Side-chain chemistry of a nanobody against yeast YOR238W

The nanobody covers a largely helical surface of YOR238W, an uncharacterized protein from Saccharomyces cerevisiae. A patch of proline, aromatic and aliphatic side chains lies there among both acidic and basic residues. All structures and outcomes here are computed, and none has been tested by experiment.

Target sequence: MDEKVELILVPCHSIWKSSSHPSDNSVNLGQLPEYWHLAPFQYEGNDHLAFIKHGLTAIKLLLQRFDTATVIFSGSQTKKEAGAISEAQSYYFLFEKLIRYVMSNDNIDVPNFDNELRLLLKEVKNLLSSQNVNVDELFYGGSITTEEFSLDSFDNLIYSIYRFEEVNKKFPQKITIIGFAFKMPRFISCHAKAIDYPQSNITYIGIDPKPANYNQTQLSKYYDDLVQMEDKNALSLFSSDWYATKDRLLTKKRSRNPFNRTAPYAQNIFCKENGKRIEGIEDDEEYFETKIKCKMPWSSPRQ

Starting nanobody: QLQLVESGGGLVQAGGSLRLSCTASGSDYAMGWFRQGPGKEREFVASISWSGGSTYYADSVKGRFTISRDNAKNTLYLQMNSLKSEDTAVYYCARGEWYSDLSYDYWGKGTRVTVSS

Structure prediction before any mutation:
């Protein structure tokens, strides 16, 4: 009997355009930036290739831990121009297509994948073959699912914990987050602490974007800019607004919800009965001490 | 409040040049240009980092278009040279906060460029 104890969480960052047709005989596997609804800052680093690396890494880990892990892609319907499709559902569709592609083809050299991604895809194919994996069971058997209501990284963590419980009837004892390396501090040092998730039970695997054809000076500048903008636009904000209930973070969260989605996790302490969020927490430390610390189902046992 | 105002569009003959401008508050944002031709999906044209040190171009415009920014004036520019009829489109300025989970693409209302033969 499988006992699911590990959440493998993939925060999503864009929406794959499943209906985009290549102009040649190739197949759309997400390898070109025009196959995605990308923001202006997501082109320089080939972020779309990083999205694929995140999902494939999650599937690789799942294949190694099939009896005990569940993969959750997490992200809402955040792009008006994409219509009523969530980031998470678009990832699910893409990775199913990609896995079926590698199982149906001997030659899996996908044009425009970089070398790191090609090696990762080969590793996944080898695991699928050596374990004689049934792809229908992998995708439809409950081992891979979506969380489609998250509007920021705090939501990615807390909503995916509740989604895991919804699917598996228990909270995760271990969490592995797979995302951008430069975002690790906000997840580990802000979000996990803010919800009292034990630090020894959460792991972050980081894979950053990678600009093509940059020399070392250009790469250093690019990654320095990433770290500076992460600190300015996210990390420092979450450090003073732990639950994203105030000011700039709340405004940003509201603007990512063009289709007025309401989360179904009514038992979540951060949502009201109609899925509406708690807003305006004045004193985050007091809120943590009185409502969160040692009181969450995942909090460390008393000693 | 974030506000993006494009200008500089118009009618120009093939082979000609045009310079688009976009004003936006703040210098903290990656910015870019997109365009939408008649009956087509909106497509990427060019982007520039918040510092102005890195630029990136769609293959269809490399060597003909130049993106730049003047952070003192909070203005993004697109210099379009050697214009072709296929460059006819509504051009949109866009911005987003770099790598915030809550980054939104803010779009202007667009400025029309028509390239006549």
């Amino acid at each position: 009997m499988d006992e699911k104890v590990e959440l493998i969480l993939v925060p999503c960052h864009s929406i794959w355009k499943s209906s985009s047709h290549p102009s040649d005989n190739s197949v759309n596997l997400g390898q070109l930036p025009e196959y995605w609804h990308l923001a202006p800052f997501q082109y320089e680093g080939n972020d779309h290739l990083a999205f694929i690396k995140h999902g494939l890494t999650a599937i690789k880990l799942l294949l190694q831990r099939f009896d005990t892990a569940t993969v959750i892609f997490s992200g809402s319907q955040t792009k008006k121009e994409a219509g009523a499709i969530s980031e998470a559902q678009s990832y699910y569709f893409l990775f199913e297509k990609l896995i079926r592609y590698v199982m149906s083809n001997d030659n899996i050299d996908v044009p425009n994948f970089d070398n790191e991604l090609r090696l990762l895809l080969k590793e996944v194919k080898n695991l699928l073959s050596s374990q004689n994996v049934n792809v229908d069971e992998l995708f439809y058997g409950g081992s891979i699912t979506t969380e489609e209501f998250s509007l920021d990284s705090f939501d990615n963590l807390i909503y995916s914990i509740y989604r895991f419980e919804e699917v598996n009837k228990k909270f995760p004892q271990k969490i592995t987050i797979i995302g951008f390396a430069f975002k690790m501090p906000r997840f580990i040092s802000c979000h996990a602490k803010a919800i009292d998730y034990p630090q020894s039970n959460i792991t972050y695997i980081g894979i950053d974007p990678k600009p093509a054809n940059y020399n070392q000076t250009q790469l250093s500048k690019y990654y320095d800019d990433l770290v500076q903008m992460e600190d300015k636009n996210a990390l420092s904000l979450f450090s003073s607004d732990w639950y994203a209930t105030k000011d700039r973070l709340l405004t940003k969260k509201r603007s990512r919800n063009p289709f007025n989605r309401t989360a179904p996790y009514a038992q979540n302490i951060f949502c009201k009965e109609n899925g509406k969020r708690i807003e305006g927490i004045e004193d985050d430390e007091e809120y943590f001490e009185t409502k969160i610390k040692c009181k969450m189902p995942w909090s460390s046992p008393r000693q | 409040q974030l506000q993006l105002v494009e200008s500089g569009g118009g009618l120009v003959q093939a082979g000609g040049s045009l310079r688009l401008s976009c004003t936006a508050s703040g210098s903290d944002y990656a910015m870019g240009w997109f365009r939408q031709g008649p009956g087509k999906e909106r497509e990427f044209v060019a982007s520039i980092s918040w510092s102005g040190g890195s630029t990136y171009y769609a293959d269809s415009v490399k060597g003909r278009f130049t993106i730049s920014r003047d952070n003192a004036k909070n203005t993004l520019y697109l210099q379009m040279n050697s214009l072709k009829s296929e460059d006819t489109a509504v051009y949109y300025c866009a911005r987003g906060e770099w790598y915030s989970d809550l980054s939104y693409d803010y779009w202007g209302k667009g400025t029309r460029v028509t390239v006549s033969s």

Numbering runs sequentially along each chain and follows no antibody scheme. Mutations are always in the binder, and each mutant is built on the best design so far, called the reference.

1. Ser27Asp and Arg95Ala replace residues with no lasting target contact. Upon these mutations, the complex is predicted to form about as readily as before. Asp27 finds no partner and Ala95 only grazes target Pro40, so both probably contribute little to the interface. The starting design remains the reference.

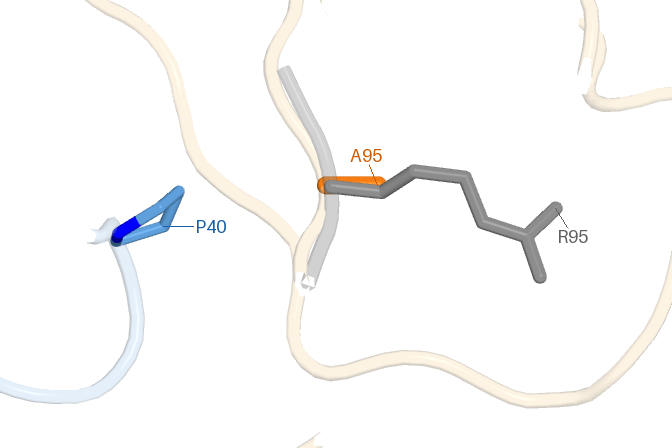
Arg95Ala beside target Pro40, with the old side chain gray, the new one orange and target residues blue. Here and below, any dashes link polar atoms that lie close in one sampled model; only those that persist from model to model count as bonds in the text.

2. Ser47Thr, paired with Arg95Ala, alters a serine that rests on target Pro40. The modelled hold on the target is neither tighter nor looser. Thr47 hydrogen-bonds to the Pro40 backbone and lies against target Pro40 and Tyr43, but binder Phe34 loses its contact with Pro40, which may cancel the gain. Neither mutation is kept.

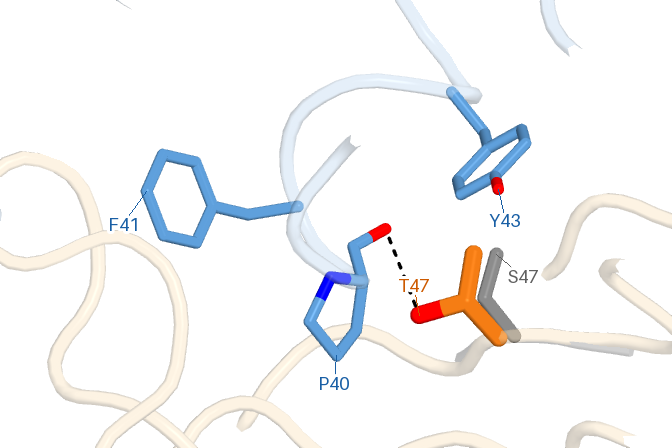
Ser47Thr with target Pro40, Phe41 and Tyr43.

3. Ser54Thr, again with Arg95Ala, changes a serine that hydrogen-bonds to target Glu44. The predicted effect on binding is essentially null. Thr54 exchanges that bond for packing against target Glu44 and Tyr214, apparently an even trade, and the reference stands.

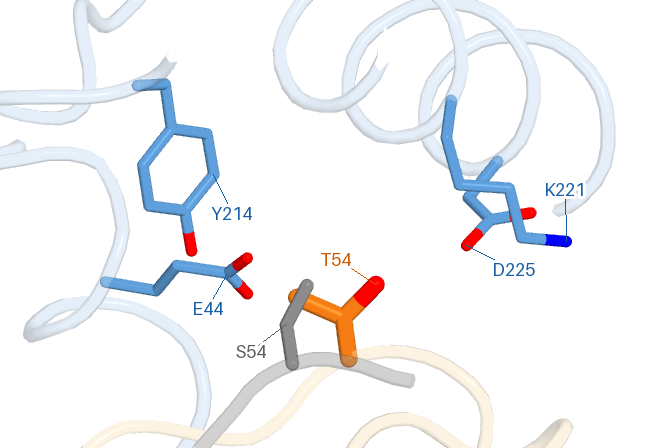
Ser54Thr with target Glu44, Tyr214, Lys221 and Asp225.

4. Ser47Tyr and Ser54Arg replace the serines touching target Pro40 and Glu44, respectively. Judged against the reference, the pair confers greatly improved predicted binding. Tyr47 covers target Pro40, Phe41 and Glu44, while Arg54 lies against target Tyr222 and forms salt bridges with Glu44 and Asp225. Longer side chains probably reach surface that serine cannot, outweighing a lost salt bridge between binder Asp28 and target Lys232. This mutant becomes the reference.

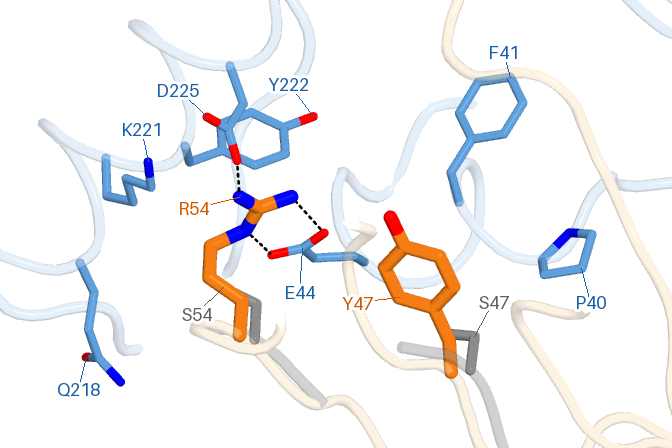
Ser54Arg and Ser47Tyr with target Pro40, Phe41, Glu44, Tyr222 and Asp225.

5. Arg54Ser removes the arginine bridging target Glu44 and Asp225, and Arg95Ala removes one with no steady partner. The computed hold is looser. Ser54 offers only a hydrogen bond to Glu44, and the return of the binder's Asp28 salt bridge does not compensate. Since earlier mutants carrying Arg95Ala show no change, losing Arg54 is the likelier cause. The reference keeps both arginines.

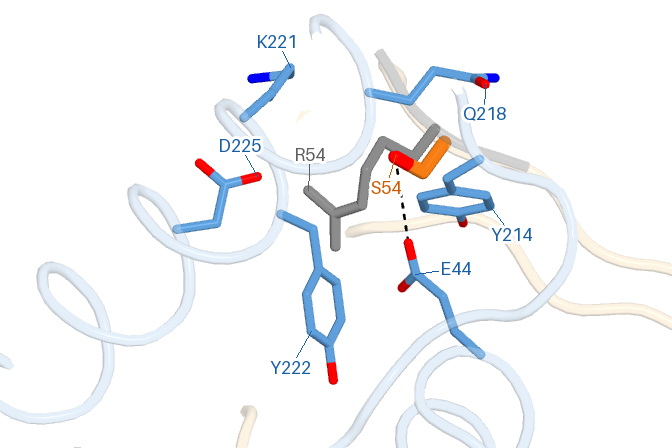
Arg54Ser with target Glu44, Tyr222 and Asp225.

6. Tyr47Ala joins Arg54Ser and Arg95Ala, removing the ring that covers target Pro40, Phe41 and Glu44. The predicted effect is unfavorable. Ala47 scarcely reaches Pro40, Ser54 again only hydrogen-bonds to Glu44, and binder Glu41 loses its salt bridge with target Lys17. The setback is broadly like that of mutant 5, so the tyrosine's own contribution remains uncertain. Nothing is carried forward.

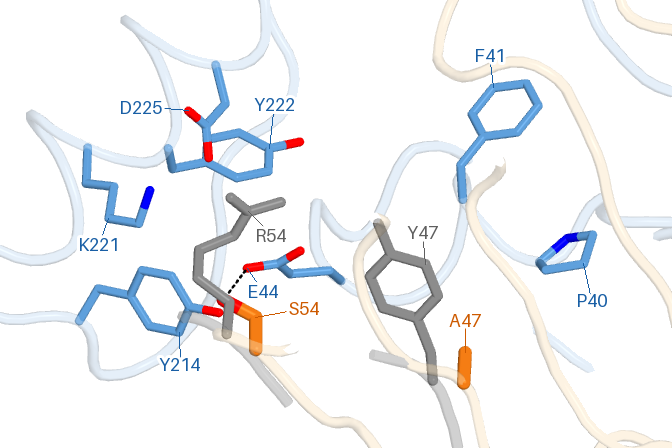
Arg54Ser and Tyr47Ala with target Pro40, Phe41, Glu44 and Asp225.

7. Leu102Thr changes a leucine lying against target Lys252, and Ser103Asp a serine without stable contacts. Relative to the reference, they confer no appreciable change in predicted binding. Thr102 hydrogen-bonds to target Arg256, while Asp103 touches target Ala39 and Phe41 and hydrogen-bonds to Gln42 and Lys79. The cost of stripping water from polar groups may offset these bonds. The reference is retained.

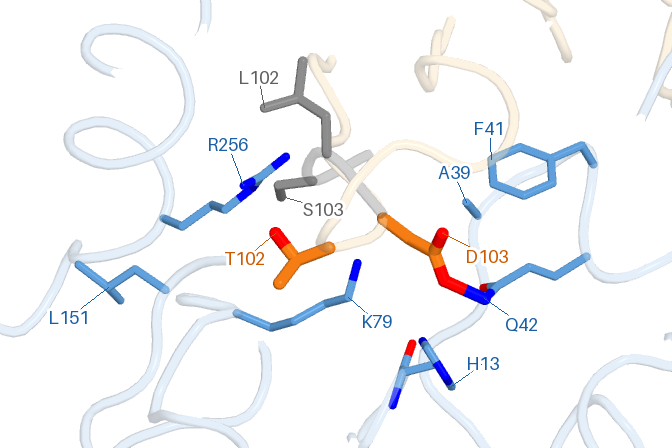
Ser103Asp and Leu102Thr with target Ala39, Phe41, Gln42, Lys79 and Arg256, the old binder laid onto the new pose.

8. Trp98Pro accompanies Leu102Thr. The tryptophan touches target Asp225 and Met229 and has a backbone hydrogen bond with Asn233, while the leucine touches target Lys252. Upon these mutations, the complex is expected to form more readily. Pro98 preserves the Met229 and Asn233 contacts and adds target Phe41, whereas Thr102 only brushes target Arg256. Binder Ser100 and Ser103 gain backbone hydrogen bonds with target Arg256 and Lys79. Proline may stiffen the loop in a suitable shape, although neither mutation is tested alone. Both enter the reference.

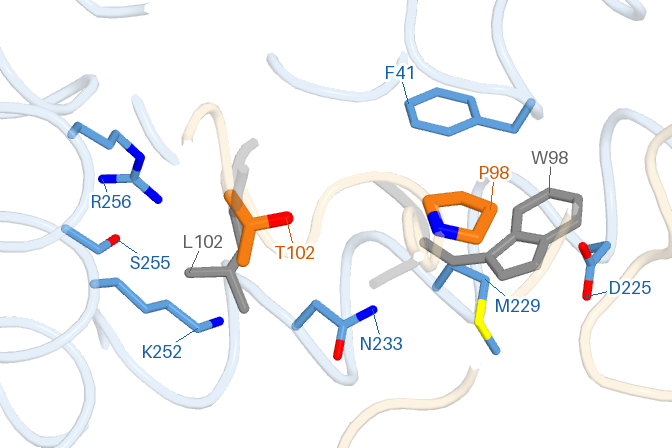
Trp98Pro and Leu102Thr with target Phe41, Met229, Asn233, Lys252 and Arg256.

9. Ser103Asp alone replaces a serine that now leans on target Arg256 and has a backbone hydrogen bond with Lys79. The modelled hold is about as tight as before. Asp103 instead touches target Phe41 and makes a backbone hydrogen bond with Arg256, while binder Ser100 loses its own. Contacts seem merely redistributed, and Ser103 stays.

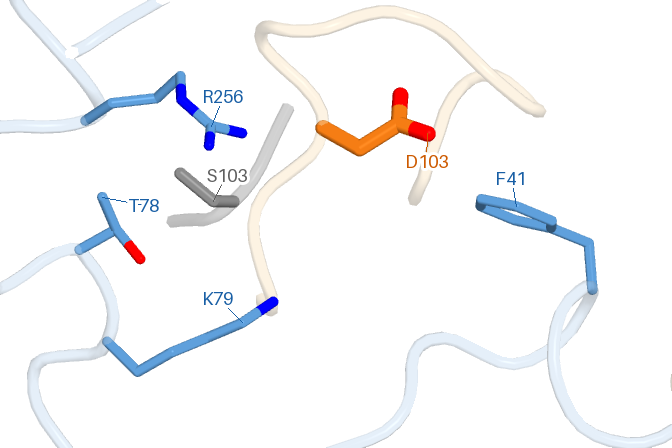
Ser103Asp with target Phe41, Thr78, Lys79 and Arg256.

10. Gly96Ala, Ser100Ala, Ser103Asp and Tyr106His come together. Gly96 skims target Pro40 and Phe41, Ser100 contacts target Asn233, Lys252 and Arg256, Ser103 contacts Lys79 and Arg256, and Tyr106 has no steady partner. The computed effect is roughly null. Ala96 settles on Phe41 and Ala100 on Asn233 and Lys252, but Asp103 makes only glancing contact and His106 stays free. Lost backbone hydrogen bonds may balance the added packing. None is kept.

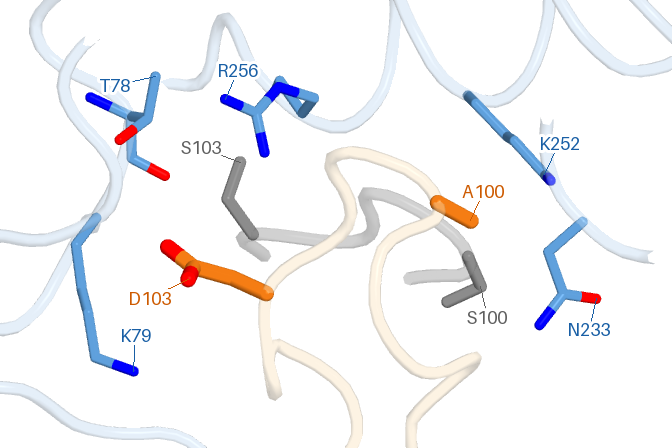
Ser103Asp and Ser100Ala with target Lys79, Asn233, Lys252 and Arg256.

11. Ser100Ala and Ser103Asp alter the same serines, now with Tyr104Leu, which replaces a ring resting on target Ser255. Against the reference, the set confers no real change in predicted binding. Leu104 turns to target Ala39 and Phe41, while Ala100 and Asp103 keep only their packing with Asn233 and Arg256. Again, nonpolar contact may make up for lost hydrogen bonds. The reference stands.

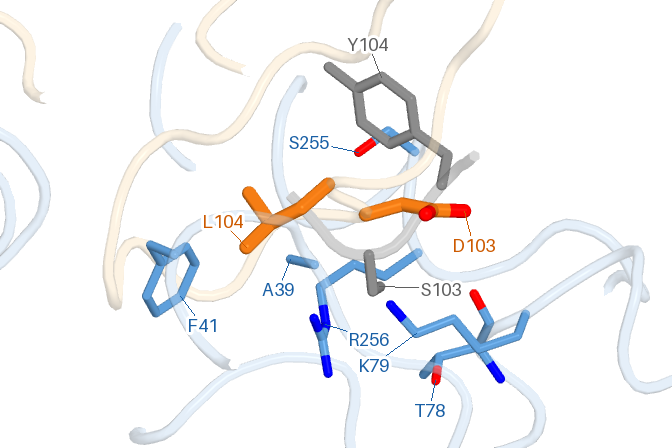
Ser103Asp and Tyr104Leu with target Ala39, Phe41, Lys79, Ser255 and Arg256.

12. Tyr104Leu alone replaces the ring on target Ser255. The modelled complex forms about as readily. Leu104 also touches Ser255, suggesting that this contact needs no ring. Binder Asp101 trades salt bridges with target Lys183 and Arg186 for one with Arg256, at no apparent net cost. The mutation is not adopted.

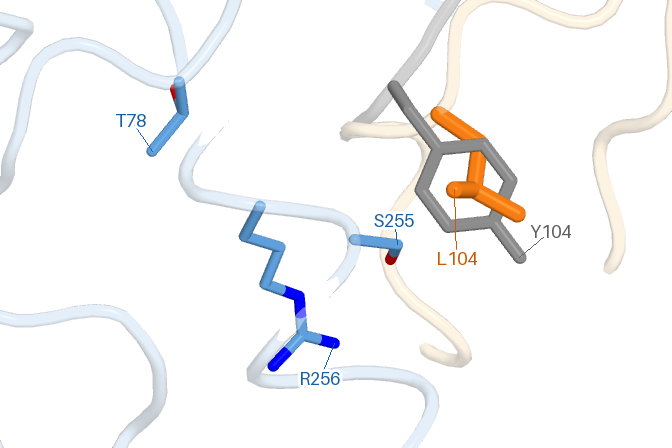
Tyr104Leu with target Thr78, Ser255 and Arg256.

13. Tyr47Phe removes the hydroxyl from the ring on target Pro40, Phe41 and Glu44, and Gly96Val enlarges the glycine skimming Pro40 and Phe41. The predicted hold is far looser. The nanobody docks differently, with Phe47 on target Tyr43 and Glu44, and Val96 on Pro40 and Phe41. Branched valine may crowd the ring off its site, or the hydroxyl may matter, and this mutant cannot distinguish the two. Both mutations are discarded.

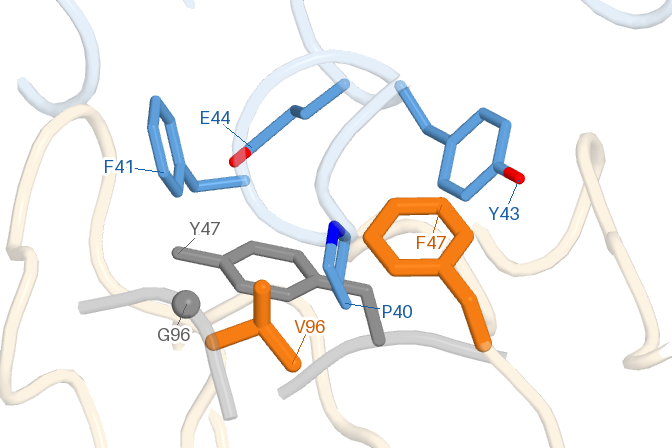
Tyr47Phe and Gly96Val with target Pro40, Phe41, Tyr43 and Glu44.

14. Gly96Ala and Tyr104Met change the glycine near target Pro40 and Phe41 and the tyrosine on Ser255. Judged against the reference, they confer slightly improved predicted binding. Ala96 rests on Phe41, Met104 keeps the Ser255 contact, and binder Asp101 gains packing with target Asp152. A methyl group may fill a small gap, but Ala96 brings no net gain in mutant 10, so the credit belongs to the pair. Both are kept.

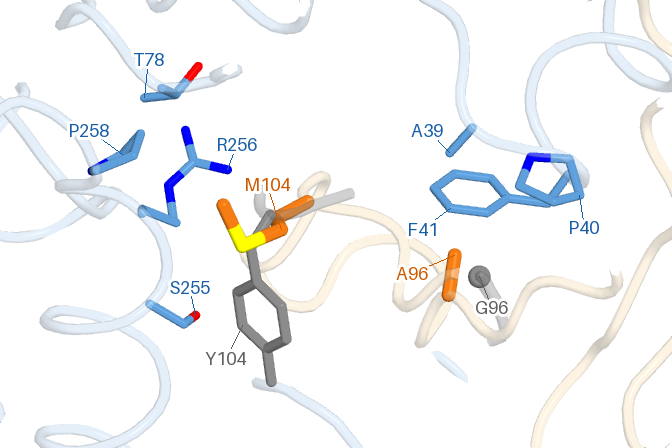
Tyr104Met and Gly96Ala with target Pro40, Phe41, Ser255 and Arg256.

Mutant 14 is the best design overall, carrying Ser47Tyr, Ser54Arg, Gly96Ala, Trp98Pro, Leu102Thr and Tyr104Met. Its predicted binding is far better than that of the starting nanobody, although the interface is modelled with only moderate confidence.

Final nanobody: QLQLVESGGGLVQAGGSLRLSCTASGSDYAMGWFRQGPGKEREFVAYISWSGGRTYYADSVKGRFTISRDNAKNTLYLQMNSLKSEDTAVYYCARAEPYSDTSMDYWGKGTRVTVSS

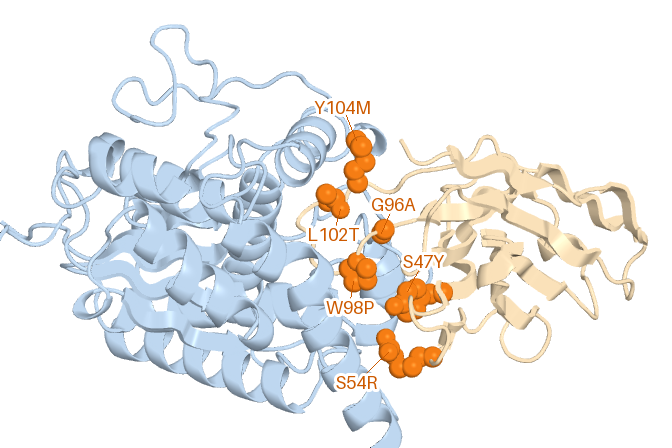
The final complex, with the target pale blue, the binder pale orange and side chains that differ from the start as orange spheres.

The predictions favor a binder that covers target Pro40, Phe41 and Tyr43 with aromatic side chains, here Phe34, Phe44, Tyr47 and Tyr56, and reaches target Glu44 and Asp225 with a long, positive side chain at position 54. In the binder's long loop, they favor Pro98 together with Thr102 and, slightly, a small Ala96 together with Met104.

Other binder residues in that loop supply much of the modelled interface, though none is tested by mutation. Glu97 pairs with target Arg248 and Lys252, Asp101 engages target Ser153 and Arg186, and Tyr99 sits among target Phe41, Phe182 and Leu226 while hydrogen-bonding to Asp47. An additional acid at binder position 103 offers no predicted benefit. The predictions disfavor the mutants that return position 54 to serine and, most strongly, the combination of Phe47 with a branched Val96.